# A minibinder against a LytR/AlgR family response regulator

Let's begin with a tyrosine. It sits on a helix of our target, among small hydrophobic side chains, offering both an aromatic face and a hydroxyl to any protein that approaches. The target is a LytR/AlgR family response regulator transcription factor from Ruminococcus gnavus, possibly just one domain of it, and the binder is an 85-residue helical miniprotein.

The target sequence: MIRIGIVDDEEIMRLKIHQCIKEILKEQESVEIRSYDCAEDFLEEVQKKTRFDILFSDIQMLEMNGLELGKRLQKDVPNLYIIYITAYMEYAVESYKISAYQYILKEDMEIRLPQITRKLLNQIQHEYAQFRIVGTNGIQKKIYFRDIIYGKRKIASTCSKSSDVR

The starting binder: MSREEIAERARRAGEEIIRLHPGVDFETALYQAYLLVRYGEEMRDPGNPPSREEQEEIVALFFGKAFPEPLSREEIREIARFIFQ

Predicted complex (target, then binder):
Amino acid sequence: MIRIGIVDDEEIMRLKIHQCIKEILKEQESVEIRSYDCAEDFLEEVQKKTRFDILFSDIQMLEMNGLELGKRLQKDVPNLYIIYITAYMEYAVESYKISAYQYILKEDMEIRLPQITRKLLNQIQHEYAQFRIVGTNGIQKKIYFRDIIYGKRKIASTCSKSSDVR
Amino acid sequence: MSREEIAERARRAGEEIIRLHPGVDFETALYQAYLLVRYGEEMRDPGNPPSREEQEEIVALFFGKAFPEPLSREEIREIARFIFQ
């Protein structure tokens, strides 16, 4: 199952983003969409170990803005694809410095968001389809390519019996 | 520069990027070129234009994750010249 987060403090915007995603989903695809009206609520979900694959985030939000959110996520969830959807060009360079995957202007959202979402869904499904089986003595575990290509250490901590030596 | 002129310039830049790096996703190349042209026009400071190195860094940032294979230094340089001149 692929999980998508939406963070925007405006309900109308959250609904528009949600609808753009829903319109391109195939019936057989297992995709869950969760919406949040602030960055802090999204971060609480991440701290509870809820796994997200894609985040659509506004930048200009009250308490914590989306760039600050992205900076925190860069450290904690390095394989998360972050797409910023904003009305302003001035944040583009900073967003890419903190590893934004895409920067979408709100005026372009209805065309661009479906394109990038379909591309990412296909890419993430492909990354989850690639795995190696590791382990010995009848204990085997799938290690997905998606979990290792972004420098995550989750695999080492969950594979205590994998190929260890002695 | 009008929105239409920006879009036309971005389309030409995107086509050049695809020619230089043919394995790229077409829609992404066009949109990143569009954003970059708009960034250059809207954030322009005629009294303090970005240096060649800064232009190349910006190009590298905008396209760093857009393609499965990274752009070469030479490709970045050519794109920067096309976009910023």
């Amino acid at each position: 199952m692929i999980r998508i987060g939406i963070v925007d403090d405006e309900e109308i915007m959250r609904l528009k983003i949600h609808q753009c995603i829903k319109e391109i989903l195939k019936e057989q695809e297992s995709v869950e969409i969760r919406s949040y009206d602030c960055a802090e609520d999204f971060l609480e979900e991440v701290q509870k170990k809820t796994r997200f694959d894609i985040l659509f985030s506004d930048i200009q939000m009250l308490e914590m803005n989306g760039l600050e959110l992205g900076k925190r996520l860069q450290k904690d969830v390095p394989n998360l694809y972050i797409i910023y959807i904003t009305a302003y060009m001035e944040y583009a360079v900073e967003s890419y410095k903190i590893s934004a995957y895409q920067y979408i202007l709100k005026e372009d959202m209805e065309i661009r968001l479906p394109q990038i979402t379909r591309k990412l869904l296909n890419q993430i499904q492909h990354e989850y389809a690639q795995f190696r089986i590791v382990g010995t003595n009848g204990i085997q575990k799938k290690i997905y390519f998606r979990d290792i290509i972004y420098g995550k250490r989750k695999i080492a901590s969950t594979c205590s019996k994998s190929s260890d030596v002695r | 520069m009008s929105r239409e002129e920006i879009a036309e310039r971005a389309r030409r830049a995107g086509e050049e990027i695809i020619r230089l790096h043919p394995g790229v996703d077409f829609e992404t190349a066009l949109y990143q070129a569009y954003l970059l042209v708009r960034y250059g026009e809207e954030m322009r400071d005629p009294g303090n234009p970005p240096s060649r190195e800064e232009q190349e860094e910006i190009v590298a940032l905008f396209f760093g994750k857009a393609f499965p294979e990274p752009l070469s230094r030479e490709e970045i340089r050519e794109i920067a010249r096309f976009i910023f001149q």

Every structure here is a computed model of the two proteins together, and every binding outcome is a prediction drawn from those models, not a measurement.

Our tyrosine is the target's Tyr96, with Ala92 and Val93 on the same helix and Met89 in a loop nearby. Beside this patch runs a strand carrying Tyr103, Ile104 and Leu105. Then come the acidic Glu107 and Asp108 and the basic Arg112 and Lys119. The binder meets this surface mainly with helices 2 and 3. At each step, we compare a variant with the current lead, the best design so far.

## The hydrophobic patch and the helices around it

Step one pairs Leu35Gln with Phe62Val, and the variant scores far below the starting design. The binder's Leu35, on helix 2, packs against the target's Tyr103 and Leu105. Glutamine keeps Tyr103 and hydrogen bonds to its backbone, but gives up Leu105. On helix 3, the binder's Phe62 covers the target's Ala92 and Tyr96, while valine reaches only Tyr96. Other contacts go too, including those of binder Gln32 and Leu61 with Tyr96. Lost hydrophobic packing is a plausible cause, though we cannot divide it between the substitutions.

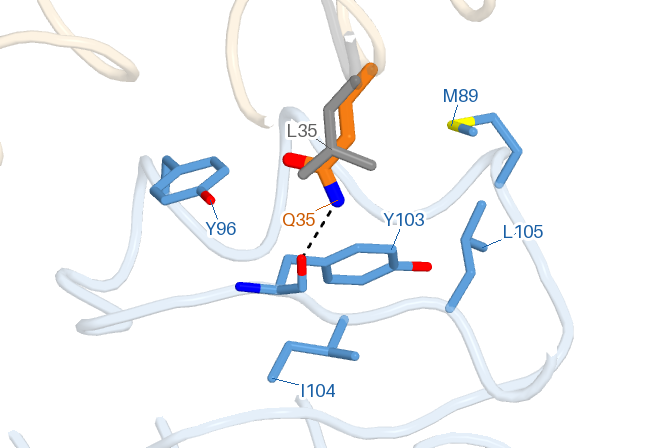
Leu35Gln near target Tyr96, Tyr103 and Leu105, with the old side chain gray, the new one orange and the target's residues blue. Dashes in these pictures mark polar contacts in a single prediction; only those that persist from model to model count as bonds in the text.

Step two is Glu16Leu, which outperforms the starting design in silico. Position 16 lies on the binder's helix 1, and neither residue makes steady contact with the target, so the contacts don't explain the gain. Leucine may suit the helix or its packing within the binder, but that is conjecture. This variant becomes the current lead.

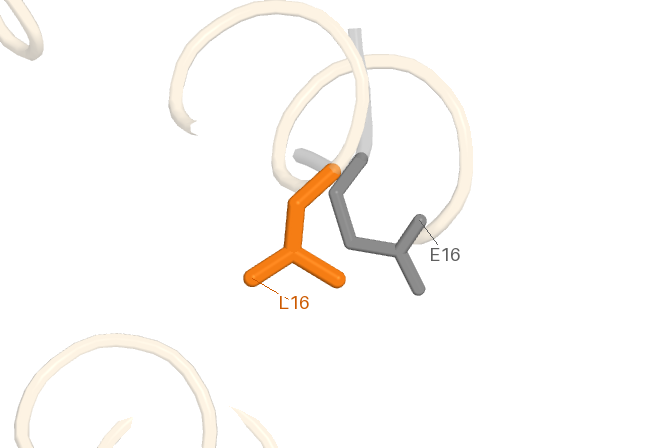
Glu16Leu, with no target residue close enough to be drawn.

Step three, Ile58Leu, comes out level with the current lead. Isoleucine on the binder's helix 3 rests against the target's Val93, which leucine only grazes. Meanwhile, binder Leu61 picks up Val93, Arg3 forms a salt bridge with target Glu107, and Lys65 loses target Tyr101. These shifts may roughly cancel. We keep Ile58.

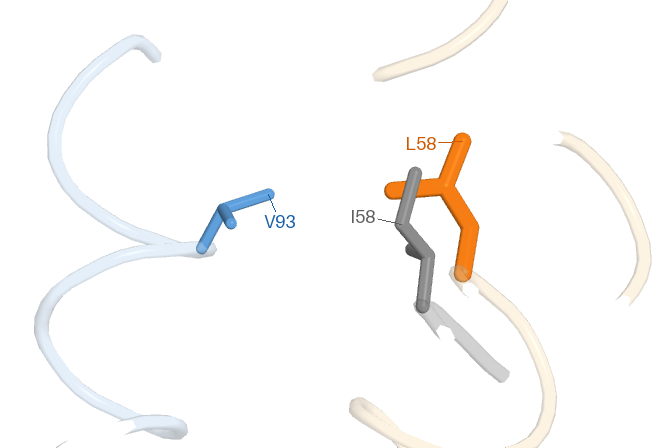
Ile58Leu beside target Val93.

## Helix 2 along the strand and its acidic neighbors

In step four, Tyr31Arg and Phe62Gly together are heavily disfavored by the calculation. The binder's Tyr31, on helix 2, packs against target Ile104, Asp108 and Arg112, and hydrogen bonds to Asp108 and the backbone of Leu105. Phe62, in the current lead, spans target Ala92, Val93 and Tyr96. The variant cannot be placed reliably, so there are no new contacts to read. Arginine would bring a positive charge near Arg112, and glycine would leave the hydrophobic patch uncovered. Either could be responsible.

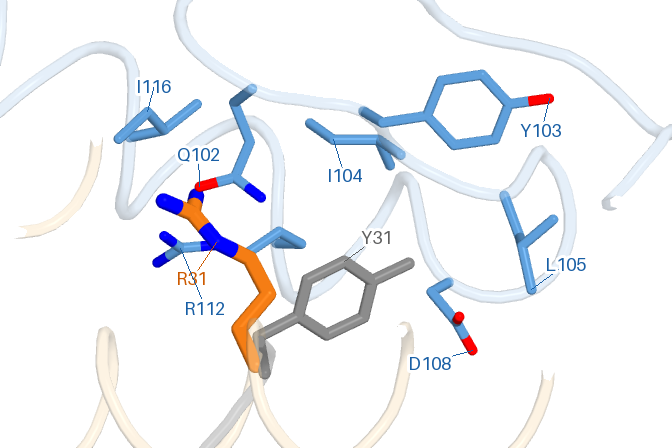
Tyr31Arg laid onto the earlier design's pose, near target Ile104, Leu105, Asp108 and Arg112.

Step five combines Leu35Ile and Tyr39Ser, and comes out far behind in the prediction. In the current lead, these neighbors on helix 2 share the target's Met89, with Leu35 also touching Tyr103 and Leu105, and Tyr39 touching Val93. Again, no dependable bound arrangement emerges. Isoleucine branches closer to the backbone than leucine, and serine has no ring, so the pair probably fits this nonpolar surface poorly.

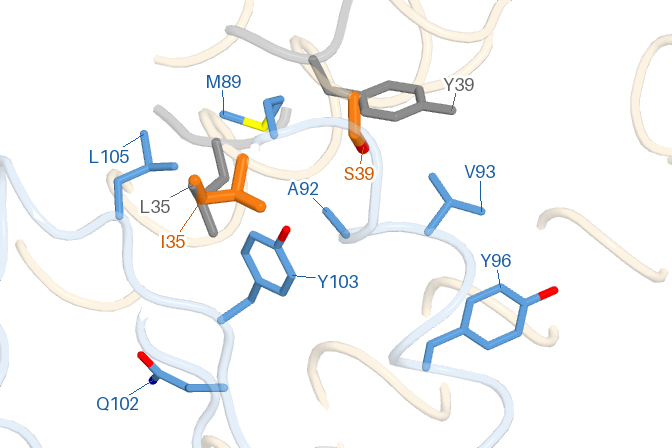
Leu35Ile and Tyr39Ser facing target Met89, Val93, Tyr103 and Leu105.

For step six we have Tyr34Arg, and the prediction hardly moves. The binder's Tyr34, also on helix 2, hydrogen bonds to the target's Glu107. Arginine instead forms salt bridges with Glu107 and Asp108. That sounds attractive, but exposed charges already interact well with water, which may be why pairing them yields no net gain. Tyr34 stays.

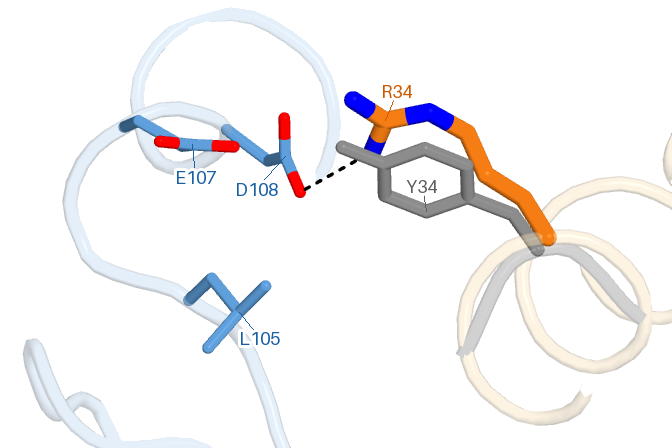
Tyr34Arg next to target Leu105, Glu107 and Asp108.

Step seven tries Tyr34Leu, which scores about the same as the current lead. Leucine gives up the hydrogen bond to target Glu107 and makes no lasting contact of its own. Elsewhere, binder Arg38 gains a salt bridge with target Asp108, and Lys65 leaves target Tyr101. With aromatic, charged and aliphatic residues all faring alike, position 34 appears to contribute little in this design. We again keep the tyrosine.

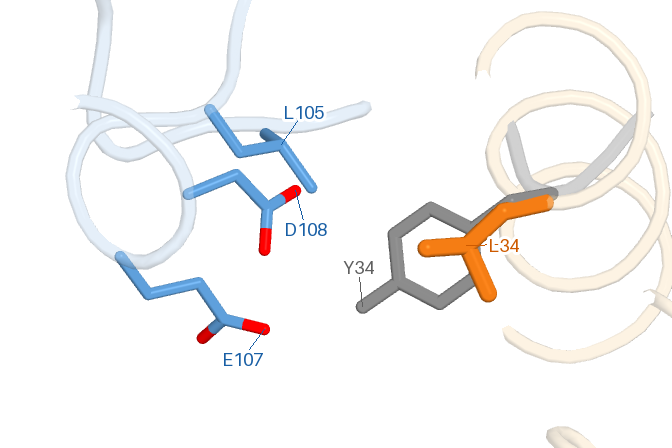
Tyr34Leu alongside target Leu105, Glu107 and Asp108.

Step eight is Tyr31Phe, and it underperforms in silico. Chemically, all that goes is a hydroxyl. Yet the binder loses its hydrogen bonds from this position to target Asp108 and the Leu105 backbone, along with the packing on Ile104 and Asp108. The ring touches only Arg112, and binder Thr28 loses its hydrogen bond to that arginine. Because this substitution comes alone, we can infer that the hydroxyl matters, probably by holding the ring in place against the strand.

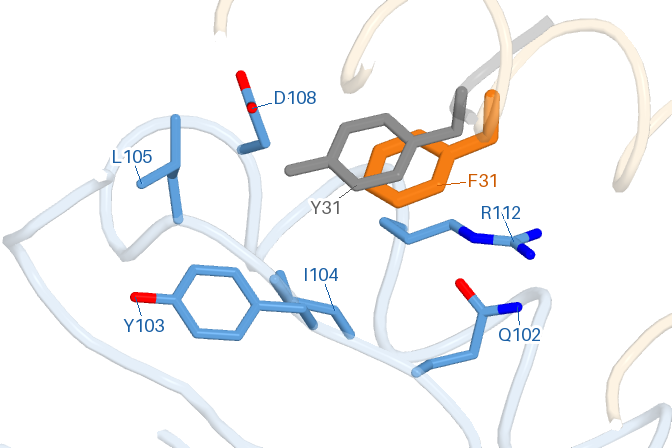
Tyr31Phe among target Ile104, Leu105, Asp108 and Arg112.

## The Val93 patch and the rim of the site

Step nine brings Tyr39Gly and Ala66Ser, and the result falls far below the current lead. The binder's Tyr39 lies against target Met89 and Val93, while Ala66, in a loop, only brushes target Lys119. The variant's position on the target is uncertain. Glycine removes the ring and can loosen a helix, making it the likelier culprit. Still, both substitutions tried at position 39 come with a partner, so its role is never isolated.

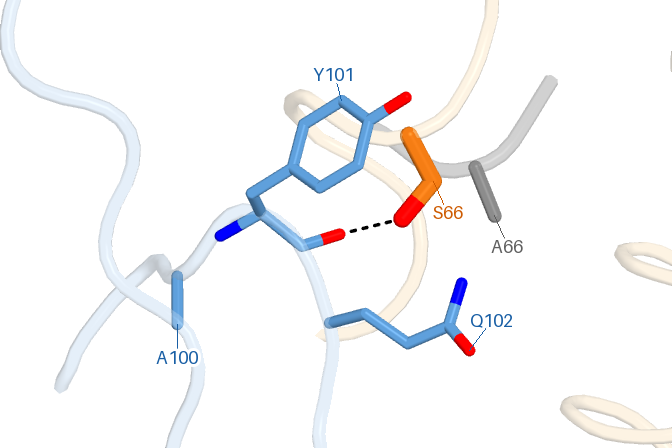
Ala66Ser near target Ala100, Tyr101 and Gln102.

Step ten joins Tyr34Arg to Phe62Leu and comes out behind in the prediction. The binder's Arg34 again trades tyrosine's hydrogen bond for salt bridges with target Glu107 and Asp108. Leu62 retains target Tyr96 but loses Ala92 and Val93, and binder Gln32 drops a hydrogen bond to target Gln102. Since Tyr34Arg alone is neutral, the loss points to Phe62Leu. Being hydrophobic is apparently not enough here, and the breadth of the ring seems to count.

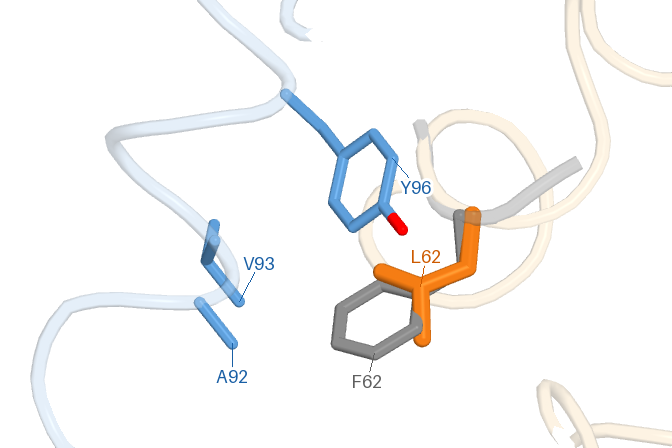
Phe62Leu facing target Ala92, Val93 and Tyr96.

In step eleven, Asp25Gln with Glu42Trp underperforms by a wide margin in silico. Both binder positions are peripheral in the current lead: Asp25, in a loop, is scarcely in contact with target Lys119, and Glu42, on helix 2, skims target Met89. The variant yields no trustworthy complex, and such faint contacts don't explain why. Tryptophan might crowd the rim, or the loss of negative charge might matter.

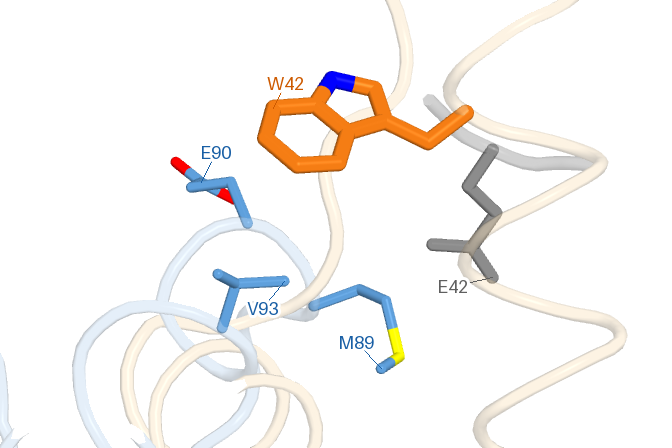
Glu42Trp laid onto the earlier design's pose, beside target Met89, Glu90 and Val93.

Step twelve is Phe62Gln alone, and the calculation strongly disfavors it. The binder's ring over target Ala92, Val93 and Tyr96 gives way to a polar amide, and the model no longer settles on a convincing placement. Burying an amide against nonpolar groups costs it hydrogen bonds to water. This fits the other variants at position 62: valine, glycine, leucine and glutamine all offer less hydrophobic surface, and each appears only in designs that score lower.

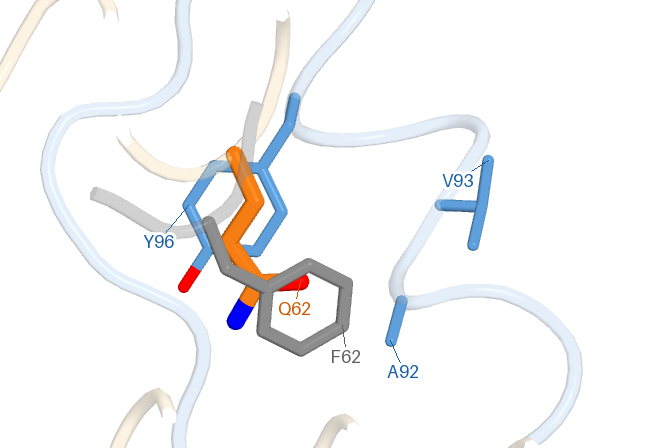
Phe62Gln at target Ala92, Val93 and Tyr96.

## Around Arg112, and behind the interface

Step thirteen combines Thr28Asp with Ala33Gly, and comes out ahead in the prediction. The binder's Thr28, early in helix 2, hydrogen bonds to target Arg112 and Lys119. Aspartate turns those contacts into salt bridges. Position 33, on the same helix, has no steady target contact before or after, and binder Tyr34 gains packing against target Asp108. Charge complementarity is the natural explanation, but neither substitution is tried alone, so the credit belongs to the pair. Both join Leu16 in the current lead.

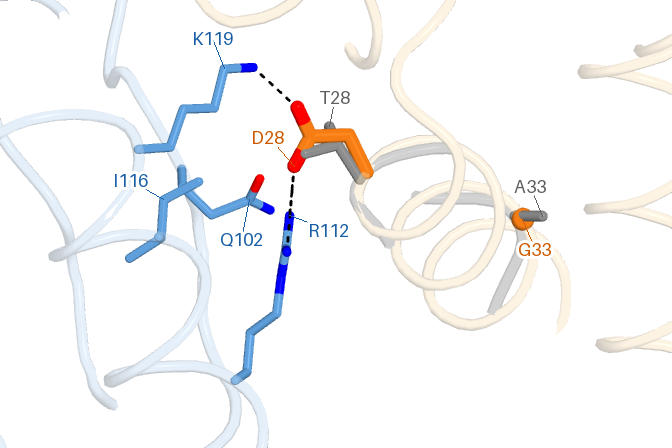
Thr28Asp and Ala33Gly, with target Gln102, Arg112, Ile116 and Lys119.

Step fourteen, Gly14Ala, is neither favored nor disfavored by the calculation. This position on the binder's helix 1 stays out of regular contact with the target either way. Alanine generally suits a helix better than glycine, but no benefit shows up here, and Gly14 remains.

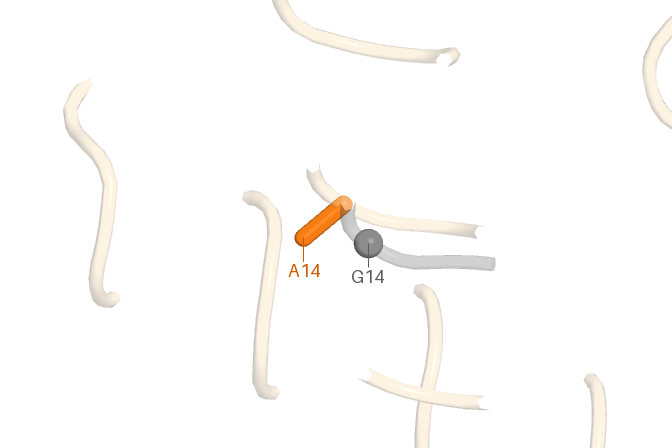
Gly14Ala, with no target residue within drawing range.

Step fifteen, Phe82Ile, scores below the current lead. Neither side chain, on the binder's helix 4, makes steady contact with the target, yet the interface shifts. Binder Tyr34 loses its hydrogen bond to target Glu107 and its packing on Asp108, and Lys65 loses target Tyr101, although Phe62 gains Val93. Perhaps the phenylalanine supports the fold that positions the binding helices. We retain it.

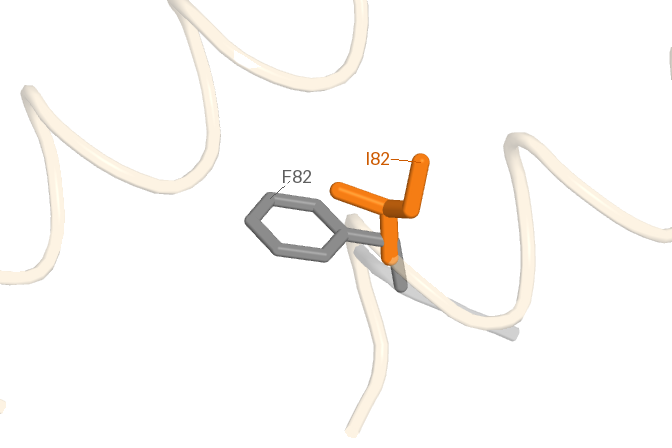
Phe82Ile, with no target residue near enough to appear.

Step sixteen pairs Tyr31Leu with Tyr34Phe, and the variant lands far behind in the prediction. In the current lead, the binder's Tyr31 holds its network around target Leu105, Asp108 and Arg112, while Tyr34 hydrogen bonds to target Glu107 and Asp108 and packs on the latter. The substitutions remove both hydroxyls and the ring at position 31, and the binding geometry becomes uncertain. Earlier steps make Tyr31Leu the stronger suspect, though position 34 has more contacts now than when it tolerated change.

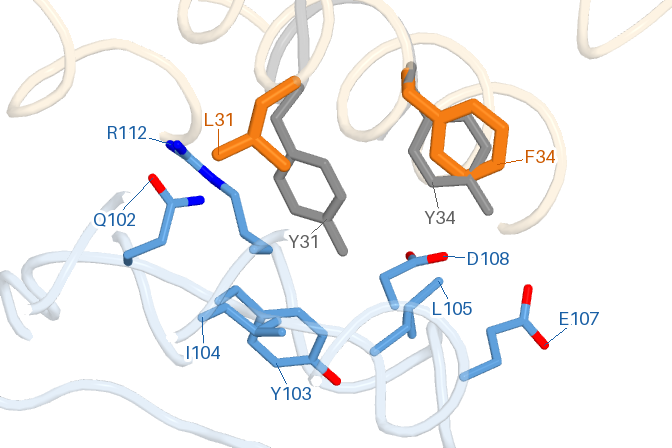
Tyr31Leu and Tyr34Phe laid onto the earlier design's pose, near target Leu105, Glu107, Asp108 and Arg112.

## The interface as a whole

The best design is the one from step thirteen, carrying Glu16Leu, Thr28Asp and Ala33Gly. It far outperforms the start in silico, and its interface is modeled with confidence.

Its sequence: MSREEIAERARRAGELIIRLHPGVDFEDALYQGYLLVRYGEEMRDPGNPPSREEQEEIVALFFGKAFPEPLSREEIREIARFIFQ

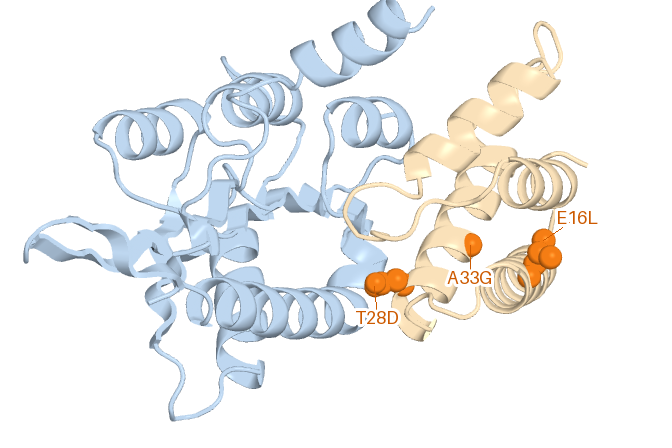
The final complex, with the target pale blue, the binder pale orange and the side chains that differ from the start as orange spheres.

So what does this target want? The predictions favor phenylalanine at binder position 62, spread over the target's Ala92 and Tyr96, and tyrosine at 31, its hydroxyl reaching Asp108 and the Leu105 backbone. These positions have the clearest evidence. Paired substitutions also support keeping Leu35 against the strand and Tyr39 over Met89 and Val93. Aspartate at 28, facing Arg112 and Lys119, is favored in company with Gly33. Away from the interface, Leu16 and Phe82 are preferred, while positions 14, 34 and 58 tolerate the single changes tried.

The predictions argue against shrinking the hydrophobic side chains at the center, putting a polar group at 62, removing the hydroxyl at 31, or combining glutamine at 25 with tryptophan at 42. Extra salt bridges from position 34 bring no predicted gain. What they favor is an aromatic and hydrophobic center, held by a well-placed tyrosine hydroxyl, with an acidic residue facing the target's basic edge.